Tuning a minibinder against a Burkholderiaceae hydrogenase

The starting design is a 71-residue minibinder with three helices, which sits mainly against helices of its target, a hydrogenase from Burkholderiaceae (possibly a single domain of it). All structures and binding effects described here come from computation, not from experiment.

Target sequence: MARPGPMHRTRADLIAASANPHSSDTVLFATLLCAHDERHLLGLSREQTAWLYTRHFGGLAAPIAKVGIQSEENAAFVETLSRFLLSHSADSADTTNAQCVATIIAHACLRPDHLWRDLGLGGRDEVTAMLGRYFPALAMRNTDGTRWKKFLARELALSMGMAPQPAPGCPDCEDFGFCFGPGT

Starting design: MPPPALTPEFFDEMAKKFRKALKRHAKKGGKSFAEQLKEAKKEFRKELKPMGYSPKQISIIVFLLYMAQFD

The two are predicted to dock like this:
Amino acid sequence: MARPGPMHRTRADLIAASANPHSSDTVLFATLLCAHDERHLLGLSREQTAWLYTRHFGGLAAPIAKVGIQSEENAAFVETLSRFLLSHSADSADTTNAQCVATIIAHACLRPDHLWRDLGLGGRDEVTAMLGRYFPALAMRNTDGTRWKKFLARELALSMGMAPQPAPGCPDCEDFGFCFGPGT
Amino acid sequence: MPPPALTPEFFDEMAKKFRKALKRHAKKGGKSFAEQLKEAKKEFRKELKPMGYSPKQISIIVFLLYMAQFD
């Protein structure tokens, strides 16, 4: 067999292909890329997947990701939550890493499970570390330890409720939330 | 008239109602979770529209109410 279990690269395989195997970002992406089976899809575009491999695992060719057909409603939610997360990006975070993390998180939030399990992480503390690294301004608000999907849902809802409602000059508010997002 | 603000209290109240809607549709049996979710979303769209939320706001709010069900 030239290729067993076809594109099942282990976490160790990914790390071995990395120039920076002890980087927290590289270890995180190795975990995220390997922890799910192909059924879950990470929600990444082909371009984002190629960026991650070039950035973190440059010795490996990016796999051809299966592209799930996402309803317009699901796609709008993923984009909205991703943009909300990115509005709280750490200044020190690499922009491409942050975009990929935000997309992966938002896509995982479509599923009916704990966020850490959907991401293939070892537990809530690993989600906390990831969010604290990439979106610290948002993560710091979870002082009571509210579970992450519930916390993120409330925070995005509050941000929408604090936005100005459609004024006479903006009667079509289908993109209204985006206008008042961090990147007006 | 602007729609109600999405205060924590209002969001939590809506989330409780959303959970009840999911439970009602689950009790009928024979529906997948995806179908139960679709019916609960449809029910809430009808409740939110008269309040003045835009179609896009309603879509996002309903997803947030769903997302809030999971820990």

The binder's third helix supplies the hydrophobic center of the interface. Its I60, F63, L64 and M67 gather around target F77, with M67 also reaching target L81, C109, K149, L152 and A153. Binder L6, P8 and F11 cover the target helix that carries A157 and L158, while binder F33 and F70 lean on target P112. Salt bridges join binder D12 to target R154, binder K41 and R45 to target E73, and binder D71 to target R147.

1. A5R and K56N together leave predicted binding about unchanged. In the binder's opening loop, R5 grazes target G161, as alanine does, and now M162 too. On the third helix, K56 has no lasting partner, whereas N56 meets target F180. These peripheral contacts bring no evident benefit, and the starting design is kept.

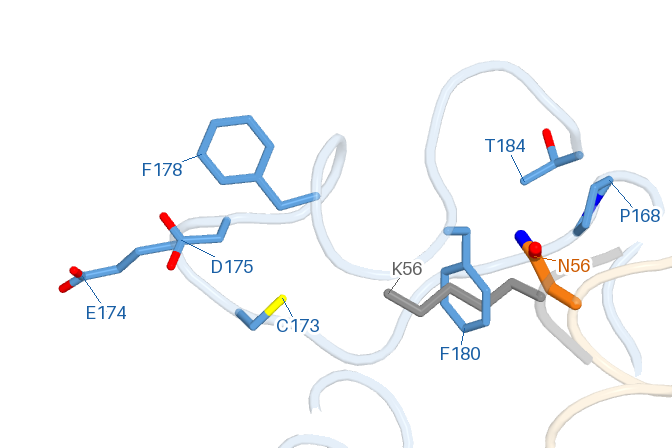
K56N is shown with the old side chain in gray, the new one in orange, and target residues including F178 and F180 in blue. The close-ups each come from a single predicted structure, whose polar contacts are dashed; the text follows the consensus of the predictions, so the two can differ.

2. With D12H and F70L, the design ranks worse. Histidine on the first helix gives up the salt bridge to target R154. In the C-terminal loop, L70 keeps target P112 and adds K149, but binder M67 loses target L81 and L152. Either the missing charge pair or the looser methionine could be responsible.

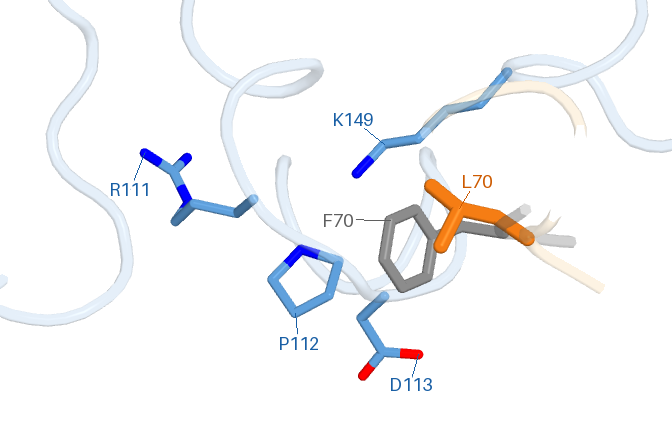
F70L is shown beside target R111, P112, D113 and K149.

3. S54N with L64F gives a large predicted loss. Loop position 54 has no stable contact before or after. In the middle of the third helix, F64 keeps target F77, L156 and A157 but trades A153 for M160, and binder I60 loses target T80. The ring may be too bulky for the space that leucine fills.

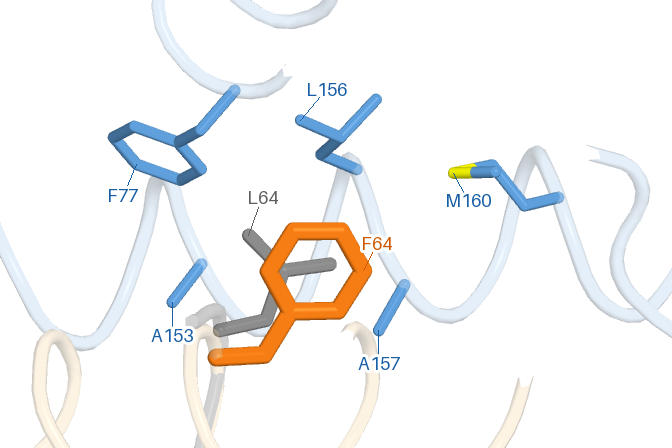
L64F is shown among target F77, A153, L156, A157 and M160.

4. L6R and Y66E are expected to make little difference. Arginine in the opening loop gives up leucine's contacts with target A157, M160 and G161, and glutamate on the third helix loses tyrosine's hydrogen bond to the target L110 backbone. The binder shifts, bringing its F10 and F11 against target M162 and its L37 against target P112, which may compensate.

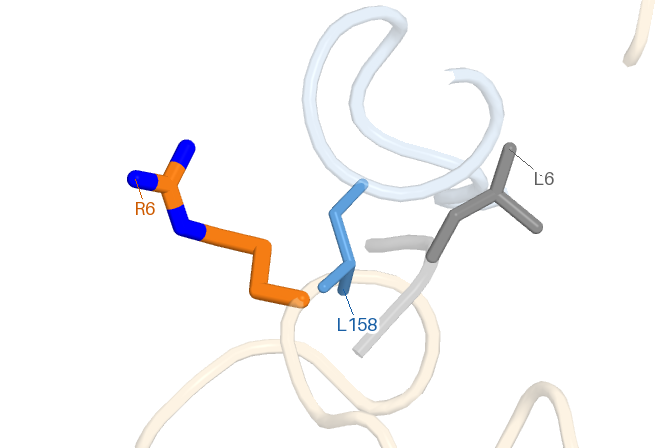
L6R is shown near target L158, with the old binder laid onto the new pose.

5. The design carrying L64A and F70L ranks about level with the start. Of leucine's target partners, A64 retains only A153. The binder settles differently, with L70 adding target R147 and K150 and forming a backbone hydrogen bond to the latter, while binder K56 bonds to target T80. These additions may offset the thinner center.

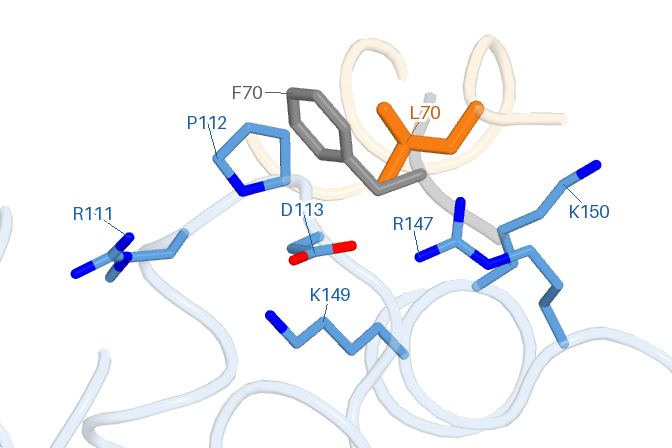
F70L is shown with target P112, R147, K149 and K150.

6. D12E and I61F produce no clear predicted change. The longer acid at position 12 keeps the salt bridge to target R154 and also reaches K150. On the third helix, I61 only skims target M160, whereas F61 rests against target A157 and M162. Extra contacts need not improve a design, and neither substitution is retained.

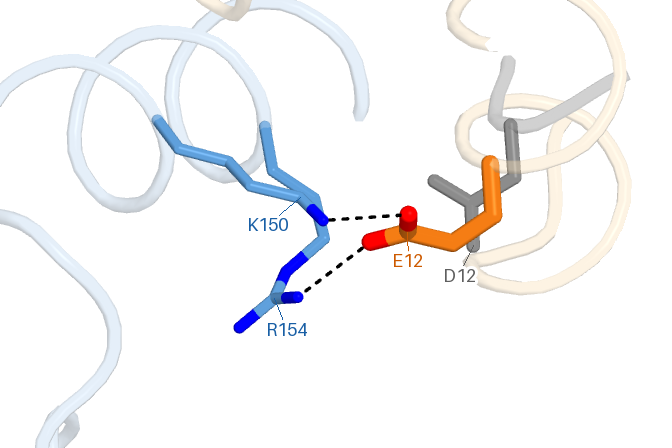
D12E is shown with target K150 and R154.

7. L6V and L64F are predicted to diminish binding sharply. The shorter V6 holds target A157 but loses M160 and G161. F64 keeps all of leucine's target partners and adds M160, so any harm from it is not a matter of lost contacts. Its presence here and in design 3 suggests crowding, although neither design tests it alone.

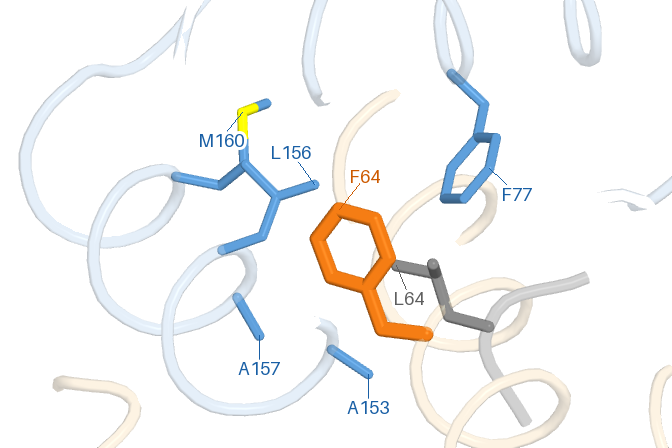
L64F is shown against target F77, A153, L156, A157 and M160.

8. I60M and A68V, both on the third helix, are expected to hurt. M60 meets target F77, T80 and M160 just as isoleucine does, and V68 makes firmer contact with target K150 than alanine. The contacts do not explain the loss.

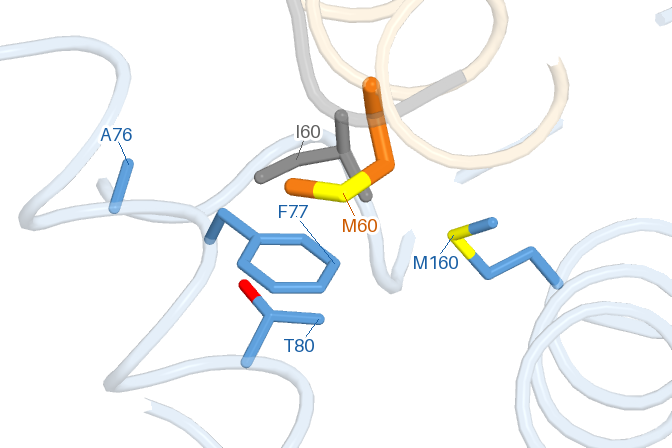
I60M is shown with target A76, F77, T80 and M160.

9. P3A with T7A ranks worse. Both lie in the opening loop and hardly engage the target: A3 newly brushes target Q165, and position 7 grazes target L158 either way. The interface offers no clear cause, though proline and threonine may help shape the approach to the first helix.

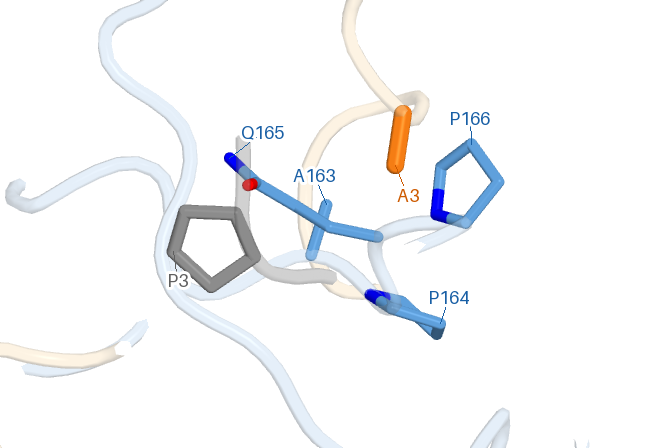
P3A is shown near target P164, Q165 and P166, with the old binder laid onto the new pose.

10. Combining F63Y and F70L brings a predicted loss. On the third helix, Y63 stays against target F77 and L110 but loses E73 and N74, and its hydroxyl makes no hydrogen bond to the target. L70 touches target K149 as well as P112. An unpaired hydroxyl or the missing ring at position 70 could account for the result.

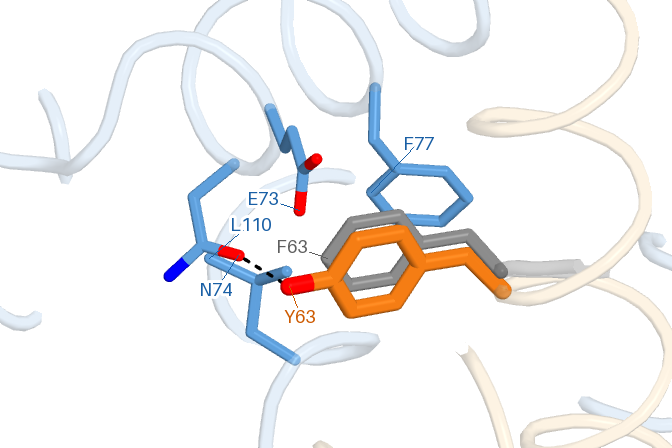
F63Y is shown with target E73, N74, F77 and L110.

11. F70M and D71S, at the C-terminus, are predicted to diminish binding. M70 keeps target P112 and adds K149. S71 makes only a backbone hydrogen bond to target R147, where aspartate offers a salt bridge and also touches target H114. Removing an acidic side chain beside this basic patch is a plausible cause.

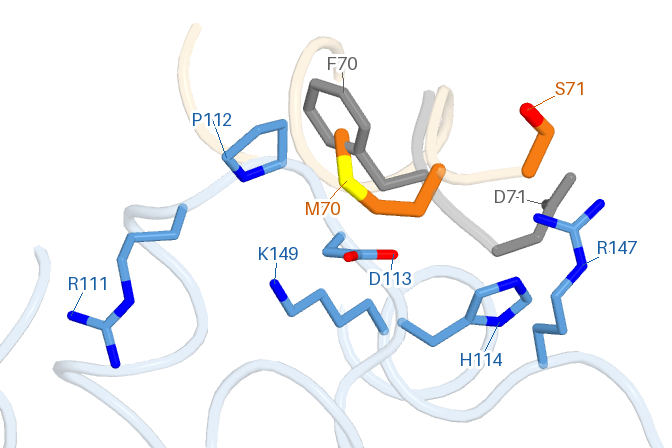
F70M and D71S are shown with target P112, H114, R147 and K149.

12. K56S and M67V yield a design that ranks worse. Position 56 remains free of the target. V67 retains target F77 and A153 but not L81, C109, K149 or L152, and binder I60 slips off target T80. A short, branched side chain probably cannot fill the pocket that flexible methionine reaches into.

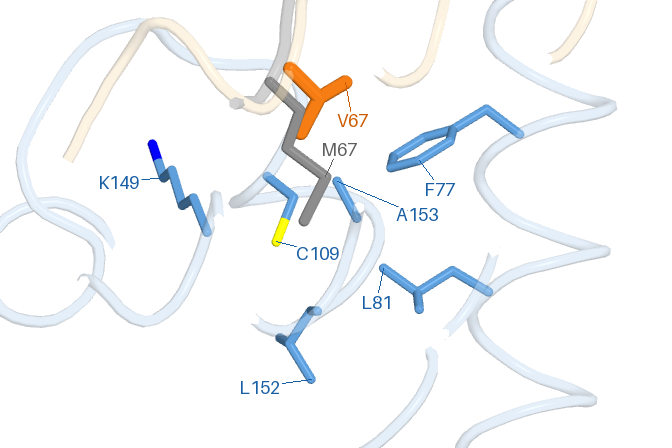
M67V is shown among target F77, L81, C109, K149, L152 and A153.

13. Combining K56E and F63Y brings a predicted gain. Y63 keeps phenylalanine's contacts with target E73, N74, F77 and L110, and adds hydrogen bonds to the backbone and side chain of target N74. E56, like lysine, has no persistent partner. The new bonds, absent in design 10, are the likeliest explanation, though an effect of the charge reversal cannot be excluded. This becomes the best design so far, and both substitutions carry forward.

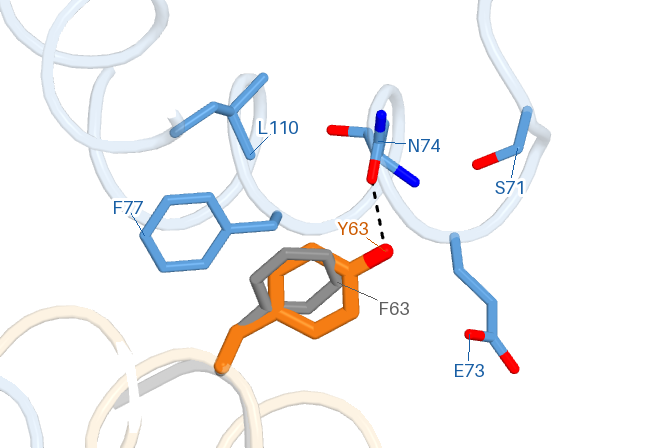
F63Y is shown with target S71, E73, N74, F77 and L110.

14. D12E and D71Y are expected to hurt greatly. In the best design so far, D71 forms a salt bridge with target R147, a hydrogen bond with target H114 and a backbone bond with target K149. Y71 still lies against H114 and R147 but exchanges those bonds for a backbone bond to target L115. E12 pairs with target K150 and R154, as in the neutral design 6, so suspicion falls mainly on D71Y.

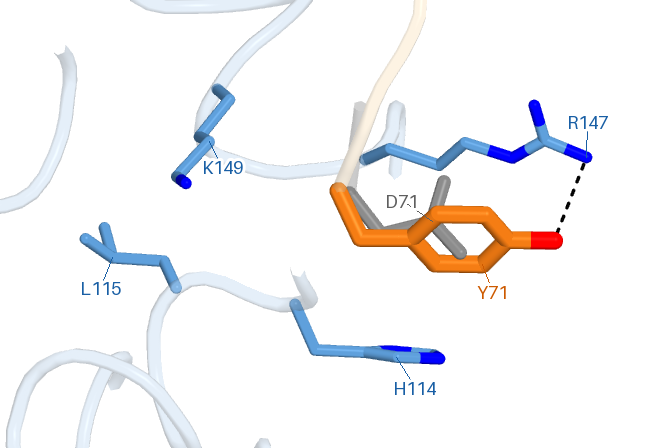
D71Y is shown with target H114, L115, R147 and K149, with the old binder laid onto the new pose.

15. With I58L and F70I, the design ranks far worse. Position 58, on the third helix, stays clear of the target. I70 keeps target P112 and adds D113 and K149, but neighboring binder D71 loses target H114 and its backbone bond to K149. The branched side chain may push the binder's tail out of position.

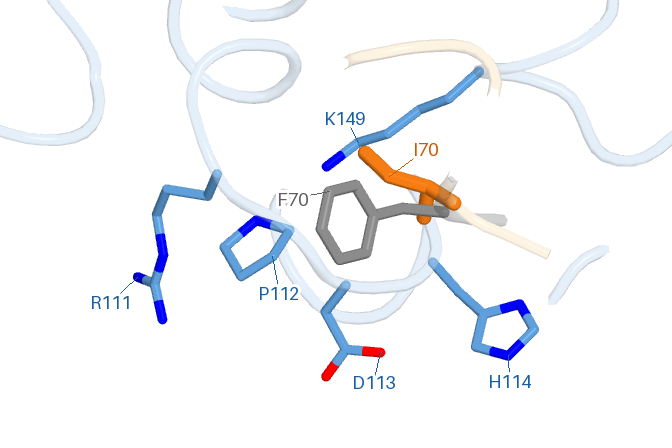
F70I is shown beside target P112, D113, H114 and K149.

16. L6F and E56F leave predicted binding roughly where it is. F6 keeps target A157 and exchanges M160 for L158 and G161, while F56 only brushes target A76 and T80. Binder D12 gains a salt bridge to target K150 as binder R45 loses its own to target E73. The changes may cancel, and design 13 remains the best design so far.

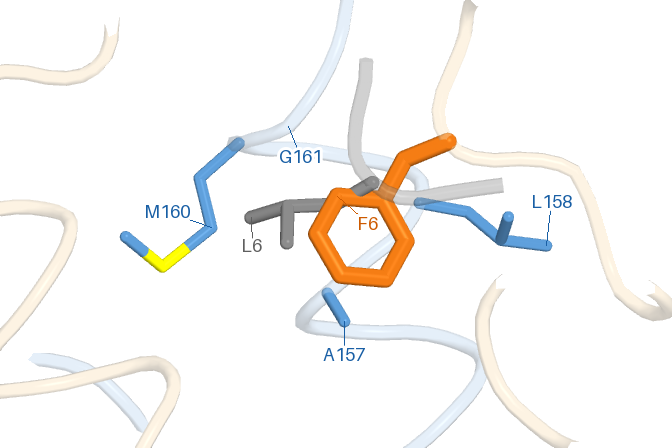
L6F is shown with target A157, L158, M160 and G161.

17. K41R and I61L are predicted to boost binding. On the second helix, K41 has no stable target contact in design 13, and R41 has none either. L61 settles against target M160, which isoleucine only skims, and binder L6 regains target G161. Leucine's shape may fit this hydrophobic edge better, although the substitutions are not tested separately. Both carry forward in the new best design so far.

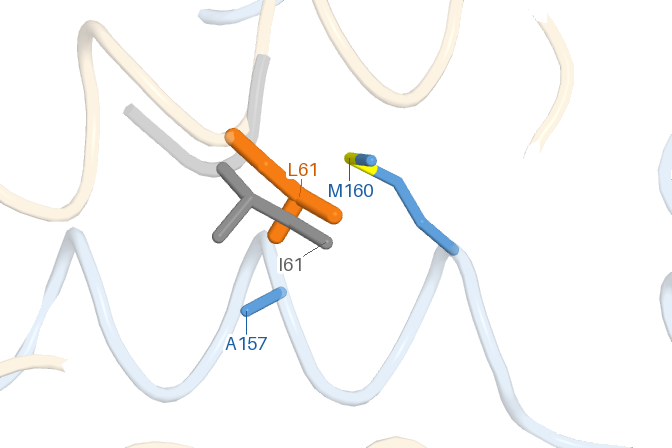
I61L is shown with target A157 and M160.

18. L64A and F70L, now applied to design 17, give a large predicted loss. A64 again keeps only target A153, and the binder shifts. L70 adds target L110 and K149 and a backbone bond to R147, but binder D71 loses its hydrogen bond to target H114 and its close fit against R147. The same pair is neutral in design 5, so its effect appears to depend on the surrounding sequence and the resulting pose.

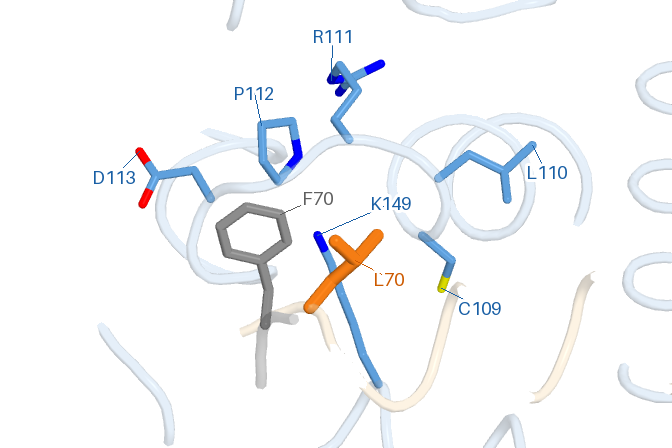
F70L is shown with target L110, R111, P112 and K149.

The best design overall is design 17, which carries K41R, K56E, I61L and F63Y. It ranks better than the start, and its interface is predicted with confidence.

Final design: MPPPALTPEFFDEMAKKFRKALKRHAKKGGKSFAEQLKEARKEFRKELKPMGYSPEQISILVYLLYMAQFD

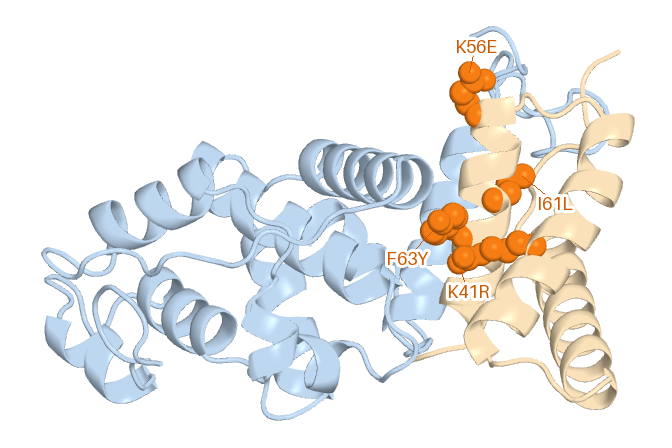
The final complex is shown with the target in pale blue, the binder in pale orange, and the side chains changed by K41R, K56E, I61L and F63Y as orange spheres.

Against this target, the predictions favor a closely fitted hydrophobic helix over target F77 and the surface from A153 to M160. On the binder, that means isoleucine at 60, leucine at 61 and 64, and a long, flexible methionine at 67. Tyrosine suits position 63 when it can hydrogen bond to target N74. Around this center, the favored design keeps nonpolar L6, P8 and F11 on the target helix, phenylalanine at 70 against target P112, and complementary charges: an acid at 12 for target R154, arginine at 45 for target E73, and aspartate at 71 for target H114 and R147.

The predictions argue against an aromatic ring at binder position 64, a short side chain at 67 and removal of the acid at 71. Alanine at 64 and replacements for F70 appear only in designs that are neutral or worse. Because the substitutions come in pairs, each of these preferences is an inference, but together they favor preserving the central fit and the tail's polar bonds over adding contacts at the rim.